# A nanobody against the Paenibacillus protein A7K91_02555

The surface our nanobody covered lay on A7K91_02555, a UPF0102 protein from Paenibacillus. There, a helix rich in charged side chains ran beside a strand carrying methionine, isoleucine and valine. Every structure and binding outcome that follows was computed, and none was measured.

The target: MSDRRKKTGQLGEREACRRLIEEGYMIRDVNWRCRSGEIDVVAEVDNRIVFIEVRSRSISSLGRFGTAAESVDYRKMQKIRNVAAVYLRQKGLQERAVRFDVITVAFHLGSGDFGSRDGEVIEGGASPLIKDYRHYTGAF

The starting nanobody: QLQLVESGGGLVQAGGSMRLSCAASGSIGLEQMGWHRQAPGKQRELVAAINGRNTAYDDSVKGRFTISRDNTKNTVYLQMNSLKVEDTAVYYCARLELGYTVYIYWGQGTQVTVSS

Structure prediction before any mutation:
């Protein structure tokens, strides 16, 4: 993953967790990994375990681009389902209701996004602006 | 440096009560805090979590354990009542960090032993 994509992904995950908490979700795990892959966020709401794929894009340089987050990606979705099964088994949660969500985050990183300094996701000290945030419950 | 300092663990008889404390070195604000536990030979499991005014509990502790926090002391508590031998574990304070990266920061843990 390039440094730009890594920073974009980290900001997206931060915003997703912040919004999920505001909406009454409890975060169980972030970036949970096993041999089969990774789940971006595992959360809980209304006694249900929710596996969440977070898709992020910067719109500052392309403004109109990067809507692929709404397209169907059956291979990715199946991989997430397989990792979720491992998670449920390892945590003893196989009897719980489950749901698979997608969160999309689009934001402006500010001018000169790619010149960020070490230590912080900062570009001249400005924080990113969230331009669009969508939470698709049960998206797959 | 971020630090989480647990206290209050020890030996207690079944049916008894115990209160765990977790003092954070910085403001806990509205960030998610929680308690997890790890019994011998088992995986670390969520026990209770709190964010803002919302709480969540593992089914095995509902009605017996209460998570709470005091933002003026930057401290999270776990009140454990009607303790069972099955509650024996190392209990870890956990903080969900929403900084540059999102991760869970763990305390060093405190042993709780429930004797029959």
């Amino acid at each position: 993953m390039s440094d730009r994509r890594k920073k974009t992904g980290q900001l997206g995950e931060r915003e997703a967790c912040r919004r999920l908490i505001e909406e009454g979700y409890m975060i169980r795990d972030v970036n949970w990994r096993c041999r089969s892959g990774e789940i971006d966020v595992v959360a809980e709401v209304d006694n249900r375990i929710v596996f969440i794929e977070v898709r992020s894009r910067s719109i500052s340089s392309l403004g109109r681009f990067g809507t692929a987050a709404e397209s169907v990606d059956y291979r990715k979705m199946q991989k997430i389902r397989n990792v979720a099964a491992v998670y449920l088994r390892q945590k003893g949660l196989q009897e719980r209701a489950v749901r698979f969500d997608v969160i999309t985050v689009a934001f402006h990183l500010g001018s000169g996004d790619f010149g960020s300094r070490d230590g912080e996701v900062i570009e001249g000290g400005a924080s990113p602006l969230i331009k669009d945030y969508r939470h698709y419950t049960g998206a797959f | 440096q971020l630090q989480l300092v647990e206290s209050g663990g020890g030996l207690v008889q079944a049916g008894g009560s115990m209160r765990l404390s977790c003092a954070a070195s910085g403001s806990i604000g509205l960030e998610q805090m929680g308690w997890h536990r790890q019994a011998p030979g088992k995986q670390r499991e969520l026990v209770a979590a709190i964010n803002g005014r919302n709480t969540a509990y593992d089914d095995s502790v509902k009605g017996r354990f209460t998570i709470s926090r005091d933002n003026t002391k930057n401290t999270v508590y776990l009140q454990m009542n009607s303790l069972k031998v099955e509650d024996t574990a190392v209990y870890y304070c956990a903080r969900l960090e929403l900084g540059y990266t999102v991760y869970i920061y763990w305390g060093q843990g405190t042993q709780v032993t429930v004797s029959s």

Numbering runs sequentially along each chain, without an antibody scheme, and residues belong to the binder unless labelled as the target's. At the outset, CDR1 and CDR2 met the strand, while CDR3 reached across to the helix. Each mutant was compared with the current lead, initially this starting design.

## G99→T and T101→G

In CDR3, G99 grazed target R14, and T101 rested against target Q10. With threonine at 99 and glycine at 101, the modelled interface improved, and this mutant became the current lead.

T99 still only grazed the target, and G101 had no stable contact. Nearby, however, L98 gained packing against target C17 and a backbone hydrogen bond to target R18, suggesting that the pair helped the loop settle.

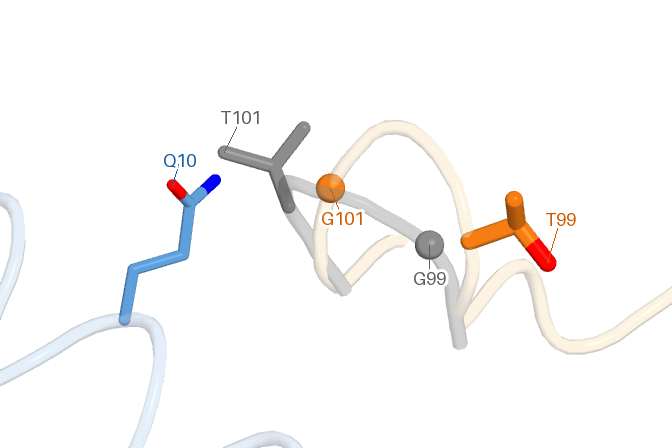
G99→T and T101→G near target Q10, with old side chains gray, new ones orange and target residues blue. Here and below, any dashes link polar atoms that lie close in one sampled model; the text goes by what most predictions agree on, which may be fewer bonds.

## Q32→R and N51→T

Q32 in CDR1 lay against target M26 and I27, and N51 in CDR2 against target I21 and M26. They hydrogen-bonded to the target backbone at I27 and Y25, respectively. The mutant was predicted to bind far worse and was dropped.

No reliable pose emerged. A long arginine and a short, branched threonine may have been unable to reproduce those bonds, though either could have been responsible.

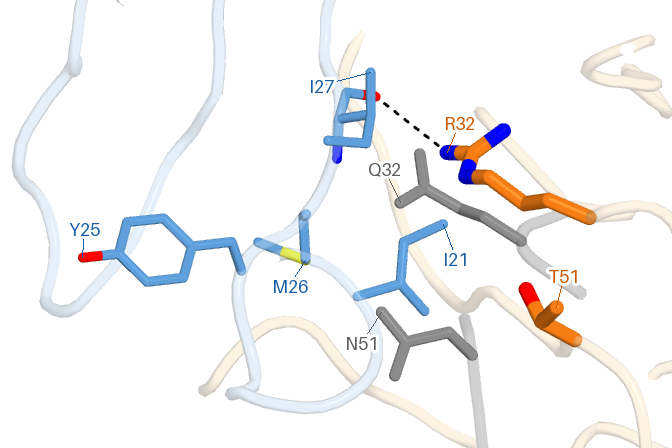
Q32→R and N51→T with target I21, Y25, M26 and I27.

## T55→L and V102→H

T55 in CDR2 brushed target M26, while V102 in CDR3 nestled among target E13, R14 and V30. Here the modelled interface deteriorated sharply, so the current lead stayed.

The binder could not be placed with confidence. Perhaps the larger, more polar histidine fitted poorly between helix and strand, but it was not tested alone.

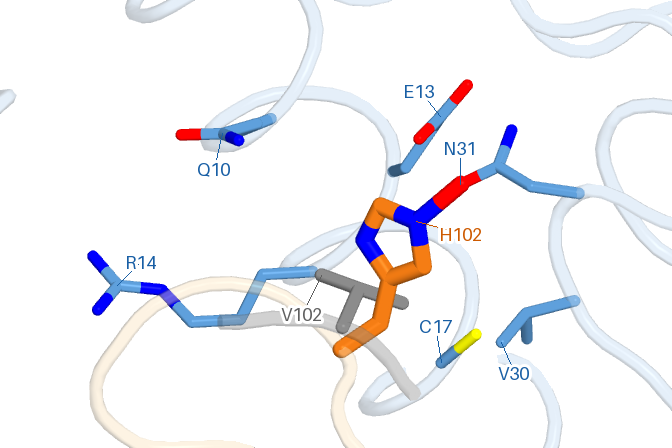
V102→H among target E13, R14, C17 and V30.

## L98→D and I104→R

L98 touched target R14 and C17, and its backbone bonded to target R18. Further along CDR3, I104 skimmed target R28, D29 and V30. Predicted binding was far worse with these two charges, and neither was kept.

There was no trustworthy pose to inspect. One plausible cost was stripping water from an aspartate where a leucine had packed.

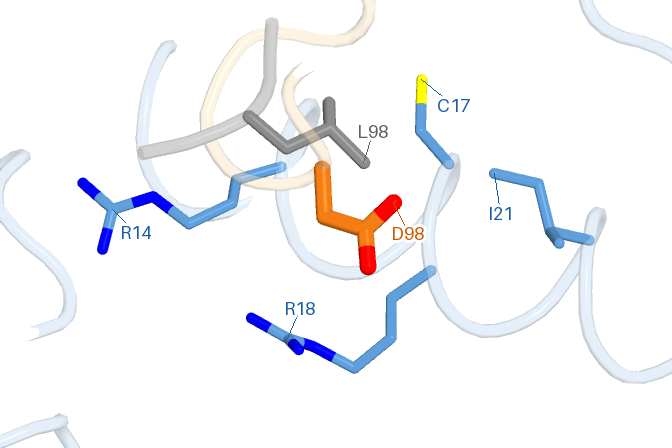
L98→D beside target R14, C17, R18 and I21.

## L98→Y and G101→S

This mutant put an aromatic ring in place of the leucine on target R14 and C17, and serine in place of G101, which had no regular partner. The modelled interface deteriorated greatly, and the mutant was set aside.

Y98 lay against target R14, R18 and I21, but no longer target C17, while S101 found no lasting contact. The ring may have been too bulky for the leucine's seat.

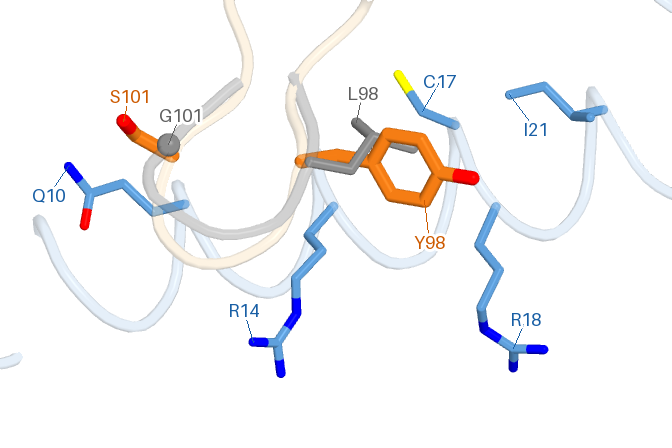
L98→Y and G101→S with target Q10, R14, C17, R18 and I21.

## N51→Q and R53→K

Back in CDR2, N51 touched target I21 and M26 and bonded to the backbone of target Y25, whereas R53 had no consistent contact. This conservative pair was predicted to bind worse, leaving the current lead in place.

Q51 retained only target I21, and K53 remained unengaged. An extra methylene probably carried the amide out of hydrogen-bonding position.

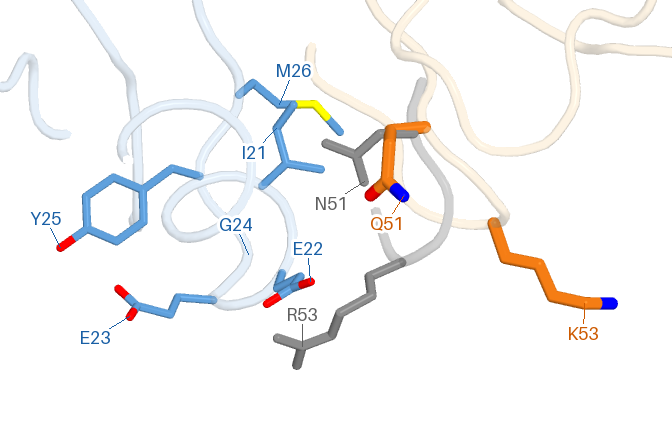
N51→Q and R53→K beside the target stretch from I21 to M26.

## N54→A and V102→P

N54 in CDR2 lightly touched target G24 and M26, and V102 sat against target E13, R14 and V30. The mutant was predicted to bind better, and both changes were carried forward.

A54 stayed peripheral, while P102 kept the valine's partners and added target C17. Elsewhere, A49 met target M26, and the backbones of L98 and Y100 bonded to target R14. Proline restricts its own backbone and may have steadied the loop, although the alanine could share the credit.

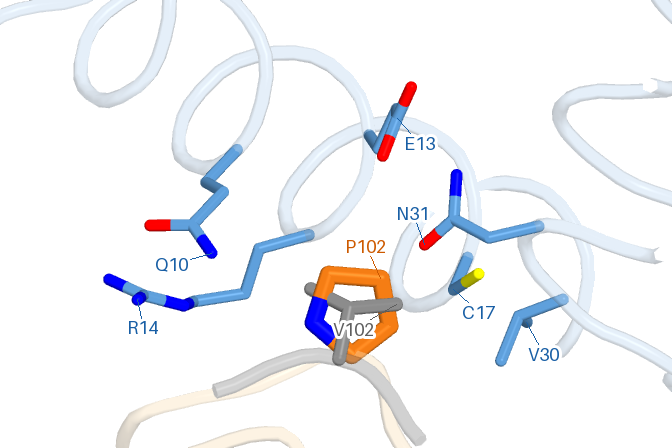
V102→P among target E13, R14, C17 and V30.

## L98→V and I104→L

By now L98 contacted target R14, C17 and R18, with backbone bonds to both arginines, and I104 brushed target R28 and D29. The modelled interface deteriorated severely, and the current lead stood.

V98 touched the same three residues without those bonds, L104 had no persistent contact, and the loop's other backbone bonds were reshuffled. Hydrophobic character was apparently not enough, and length and branching probably mattered too.

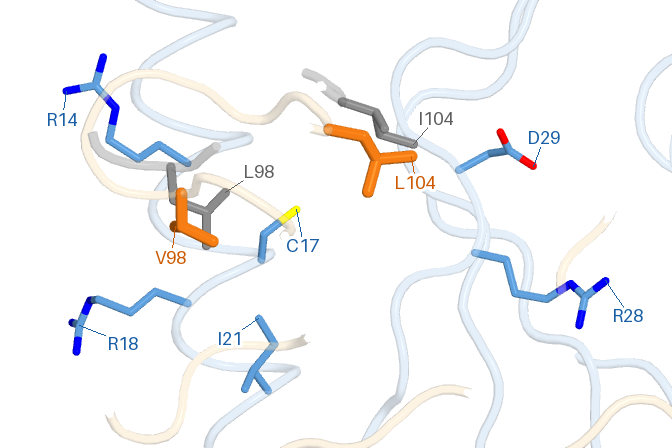
L98→V and I104→L with target R14, C17, R18, R28 and D29.

## A54→G and Y100→R

A54 sat at the fringe of target G24 and M26, and Y100 in CDR3 bonded through its backbone to target R14. Predicted binding was essentially unchanged, so the changes were not adopted.

R100 kept that bond, added one to target Q10 and touched target G119. G54 grazed target M26 and R53 reached target G24, but L98 lost its packing against target R14. Gains and losses may have cancelled.

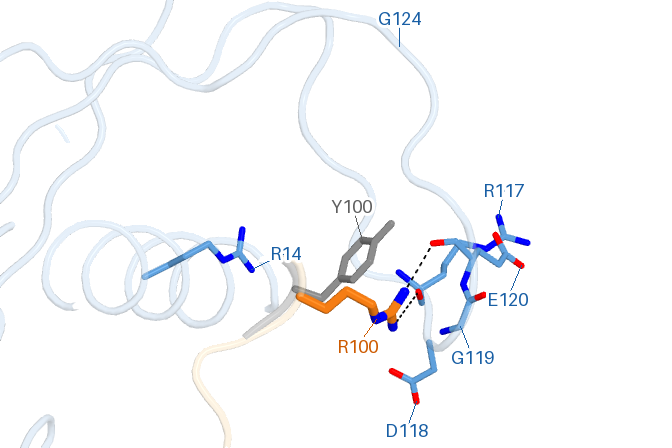
Y100→R near target R14, D118, G119 and E120.

## T55→I, G101→S and I104→F

T55 grazed target M26, the G101 backbone now bonded to target R14, and I104 skimmed target R28 and D29. Together, the three changes improved the modelled interface and entered the current lead.

F104 spread across target I27, R28, D29 and V30, and S101 touched and hydrogen-bonded to target Q10, while I55 remained marginal. T99 took over from L98 and Y100 in bonding to target R14. The broad ring plausibly covered the strand better than isoleucine, though its share of the gain was not isolated.

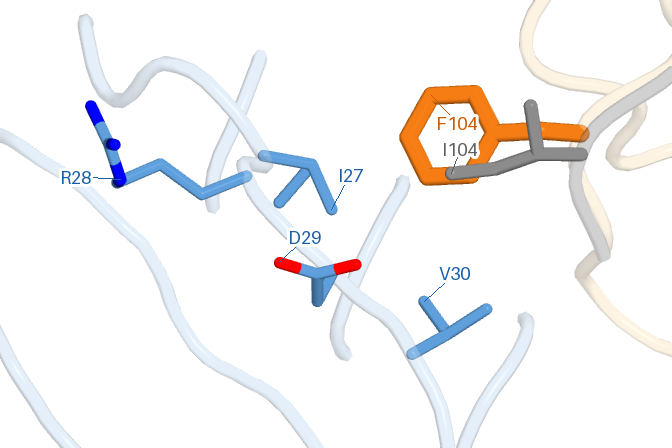
I104→F with target I27, R28, D29 and V30.

## L98→I and Y100→R

In this lead, L98 rested on target C17 and R18, bonding to the latter through its backbone, and Y100 just reached target R14 and I122. The mutant was predicted to bind worse and was discarded.

I98 kept only its packing on target R18, and R100 grazed target R14. Y103 engaged target E13 and R14 as P102 lost them. Since R100 had been tolerated in an earlier pair, the altered branching at 98 was the likelier cause.

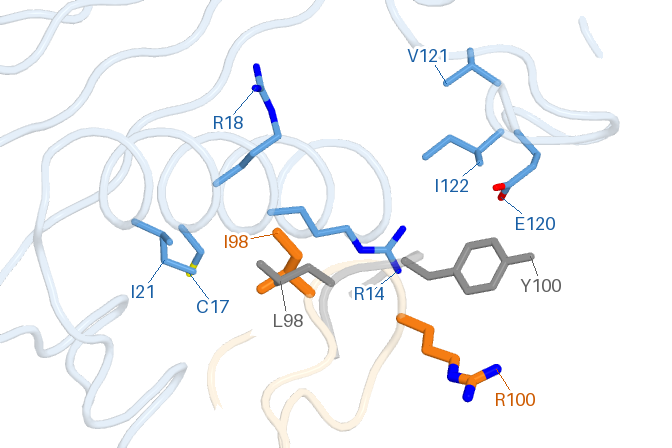
L98→I and Y100→R with target R14, C17, R18 and I122.

## A54→S and P102→D

A54 brushed target G24 and M26, while P102 lay among target E13, R14, C17 and V30. A large deterioration of the modelled interface followed, and the current lead was retained.

S54 bonded to the backbone of target G24, but D102 had no stable partner, and contacts shifted in both CDR2 and CDR3. A carboxylate was probably unwelcome in a partly nonpolar site next to target E13.

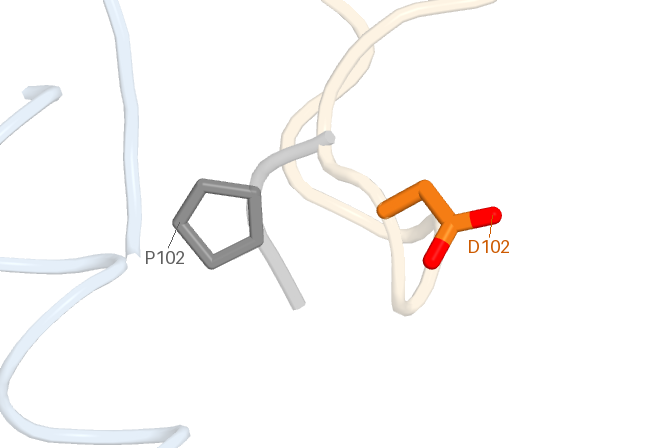
P102→D, with the old binder laid onto the new pose and no target residue near enough to draw.

## L96→Y and L98→I

Of these CDR3 leucines, L96 touched target I27, and L98 met target C17 and R18. The mutant was predicted to bind much worse, so both leucines stayed.

Y96 reached target C17, I21, I27 and V30, while I98 again lost target C17 and its backbone bond. The framework bond from R44 to target K91 also disappeared. The tyrosine may have crowded its neighbours, and its extra contacts did not make up for the losses.

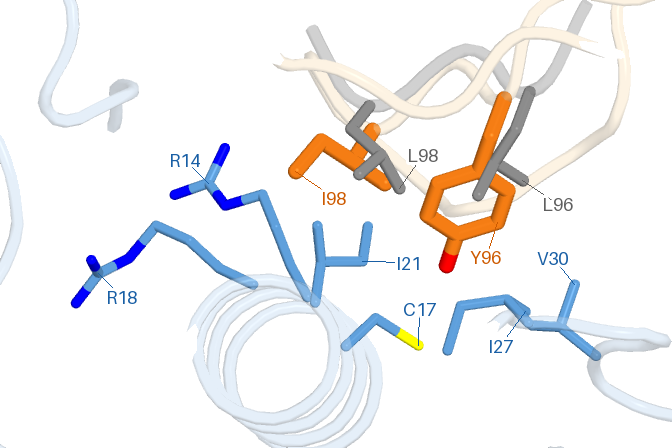
L96→Y and L98→I with target C17, R18, I21, I27 and V30.

## Y57→S and Y100→F

Both tyrosines made glancing contacts, Y57 in CDR2 with target R96, and Y100 with target R14 and I122. The modelled interface held about level, and the current lead remained.

S57 still grazed target R96, and F100 brushed target R14 and G124. Neither the ring at 57 nor the hydroxyl at 100 seemed to contribute much.

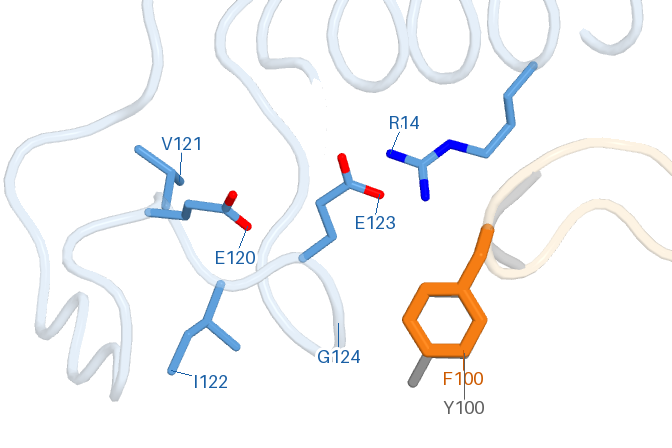
Y100→F near target R14, I122 and G124.

## Q32→W and F104→D

Q32 touched target M26 and bonded to the backbone of target I27, while F104 covered the target strand from I27 to V30. Predicted binding fell steeply, and the mutant went no further.

Its pose was uncertain. Tryptophan lacks the glutamine amide and aspartate lacks a broad nonpolar face, so either change could have loosened the hold on the strand.

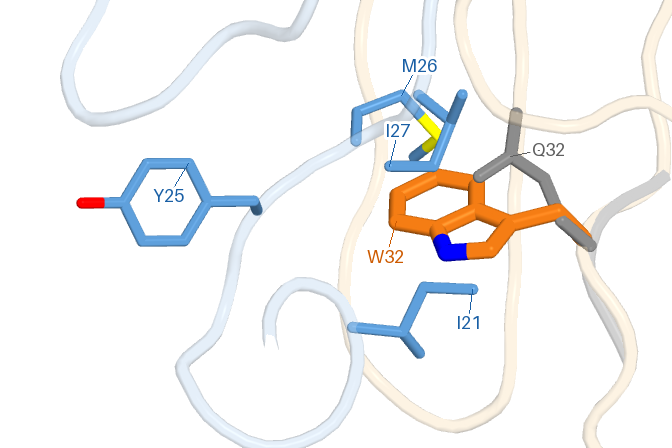
Q32→W, laid onto the earlier design's pose, with target I21, Y25, M26 and I27.

## R53→H and Y100→K

R53 now lay along target E22 and G24, bonding to the backbone of the former, and Y100 skimmed target R14 and I122. The modelled interface deteriorated, and neither change was kept.

H53 made no lasting contact, and K100 grazed target R14. Y103 gained packing, but L98 and R44 lost their backbone bonds. Histidine was probably too short to reach the end of the helix as arginine had.

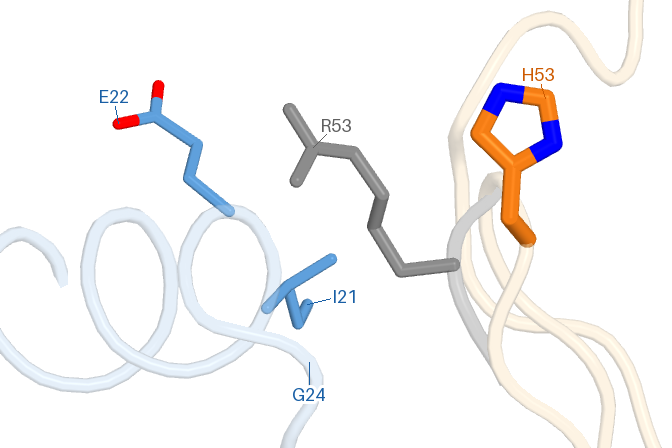
R53→H near target I21, E22 and G24.

## T99→G and Y100→G

The T99 backbone bonded to target R14, while Y100 lightly touched target R14 and I122. With two glycines, the nanobody was predicted to bind worse, so the current lead held.

G99 merely brushed target R14, and G100 had no steady partner. Although Y103 gained target E13 and V30, bonds to target R18, Q90 and K91 vanished. Adjacent glycines may have left the loop too flexible.

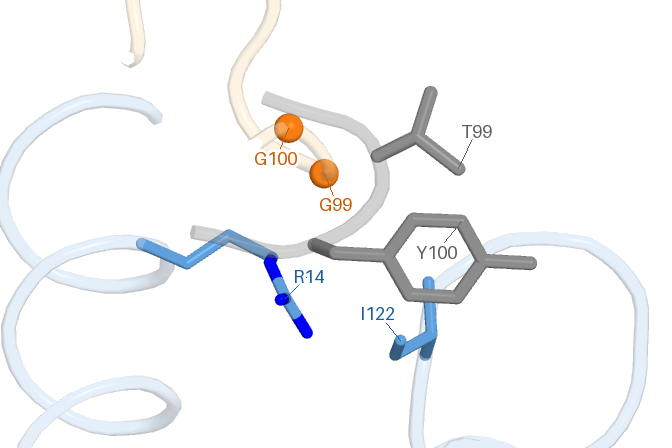
T99→G and Y100→G near target R14 and I122, with the old binder laid onto the new pose.

## A54→V, L96→D and L98→T

A54 bordered target G24 and M26, L96 rested on target I27, and L98 held target C17 and R18. The modelled interface deteriorated drastically, and the mutant was rejected.

Without a dependable pose, contacts could not explain the result. Replacing both leucines with short polar residues probably removed important nonpolar packing.

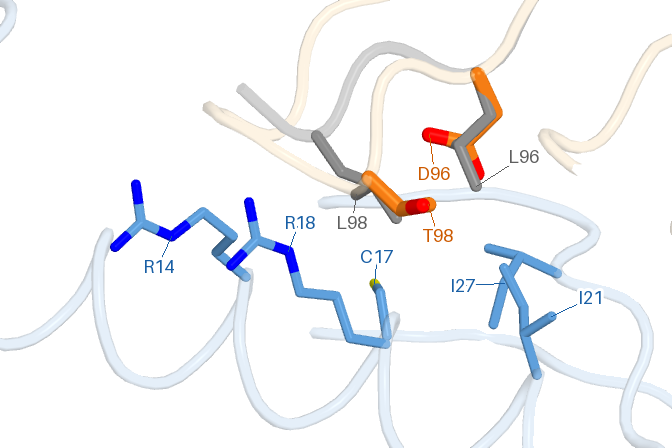
L96→D and L98→T, laid onto the earlier design's pose, with target C17, R18, I21 and I27.

## The resulting design

The best design combined N54→A, T55→I, G99→T, T101→S (by way of glycine), V102→P and I104→F. It was predicted to bind far better than the start, with a confidently modelled interface.

Its sequence: QLQLVESGGGLVQAGGSMRLSCAASGSIGLEQMGWHRQAPGKQRELVAAINGRAIAYDDSVKGRFTISRDNTKNTVYLQMNSLKVEDTAVYYCARLELTYSPYFYWGQGTQVTVSS

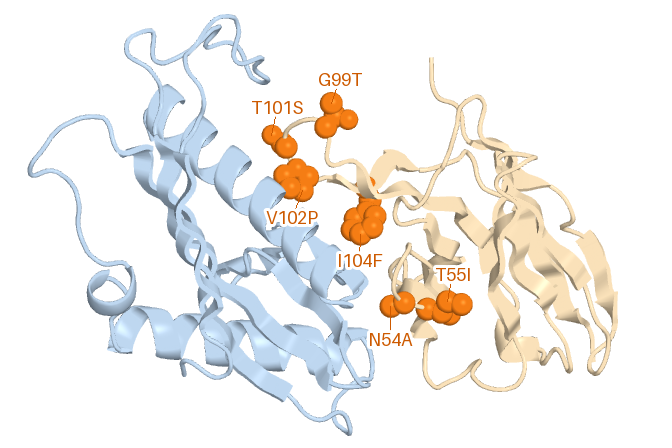
The whole final complex, with the target pale blue, the binder pale orange and side chains that differ from the start as orange spheres.

So what did this target want from a binder? Along the strand, the predictions favored the amides of Q32 and N51, bonded to the target backbone, with L96 against target I27 and an aromatic F104 spanning target I27 to V30. Along the helix, they favored leucine at 98, a compact nonpolar proline at 102, a small hydroxyl at 101 beside target Q10, and the long R53 reaching target E22. The CDR3 backbone itself bonded to target R14 and R18. Framework contacts, including a salt bridge from D59 to target R96, completed the interface but were never varied.

Positions 54, 57 and 100 appeared more forgiving. The predictions argued against aspartate at 96, 98, 102 or 104, bulky replacements at 32, 96 or 102, and paired glycines at 99 and 100. Because changes always came in groups, these preferences remain inferences. The most consistent was to keep L98, since every mutant that replaced it, even with valine or isoleucine, was predicted to bind worse.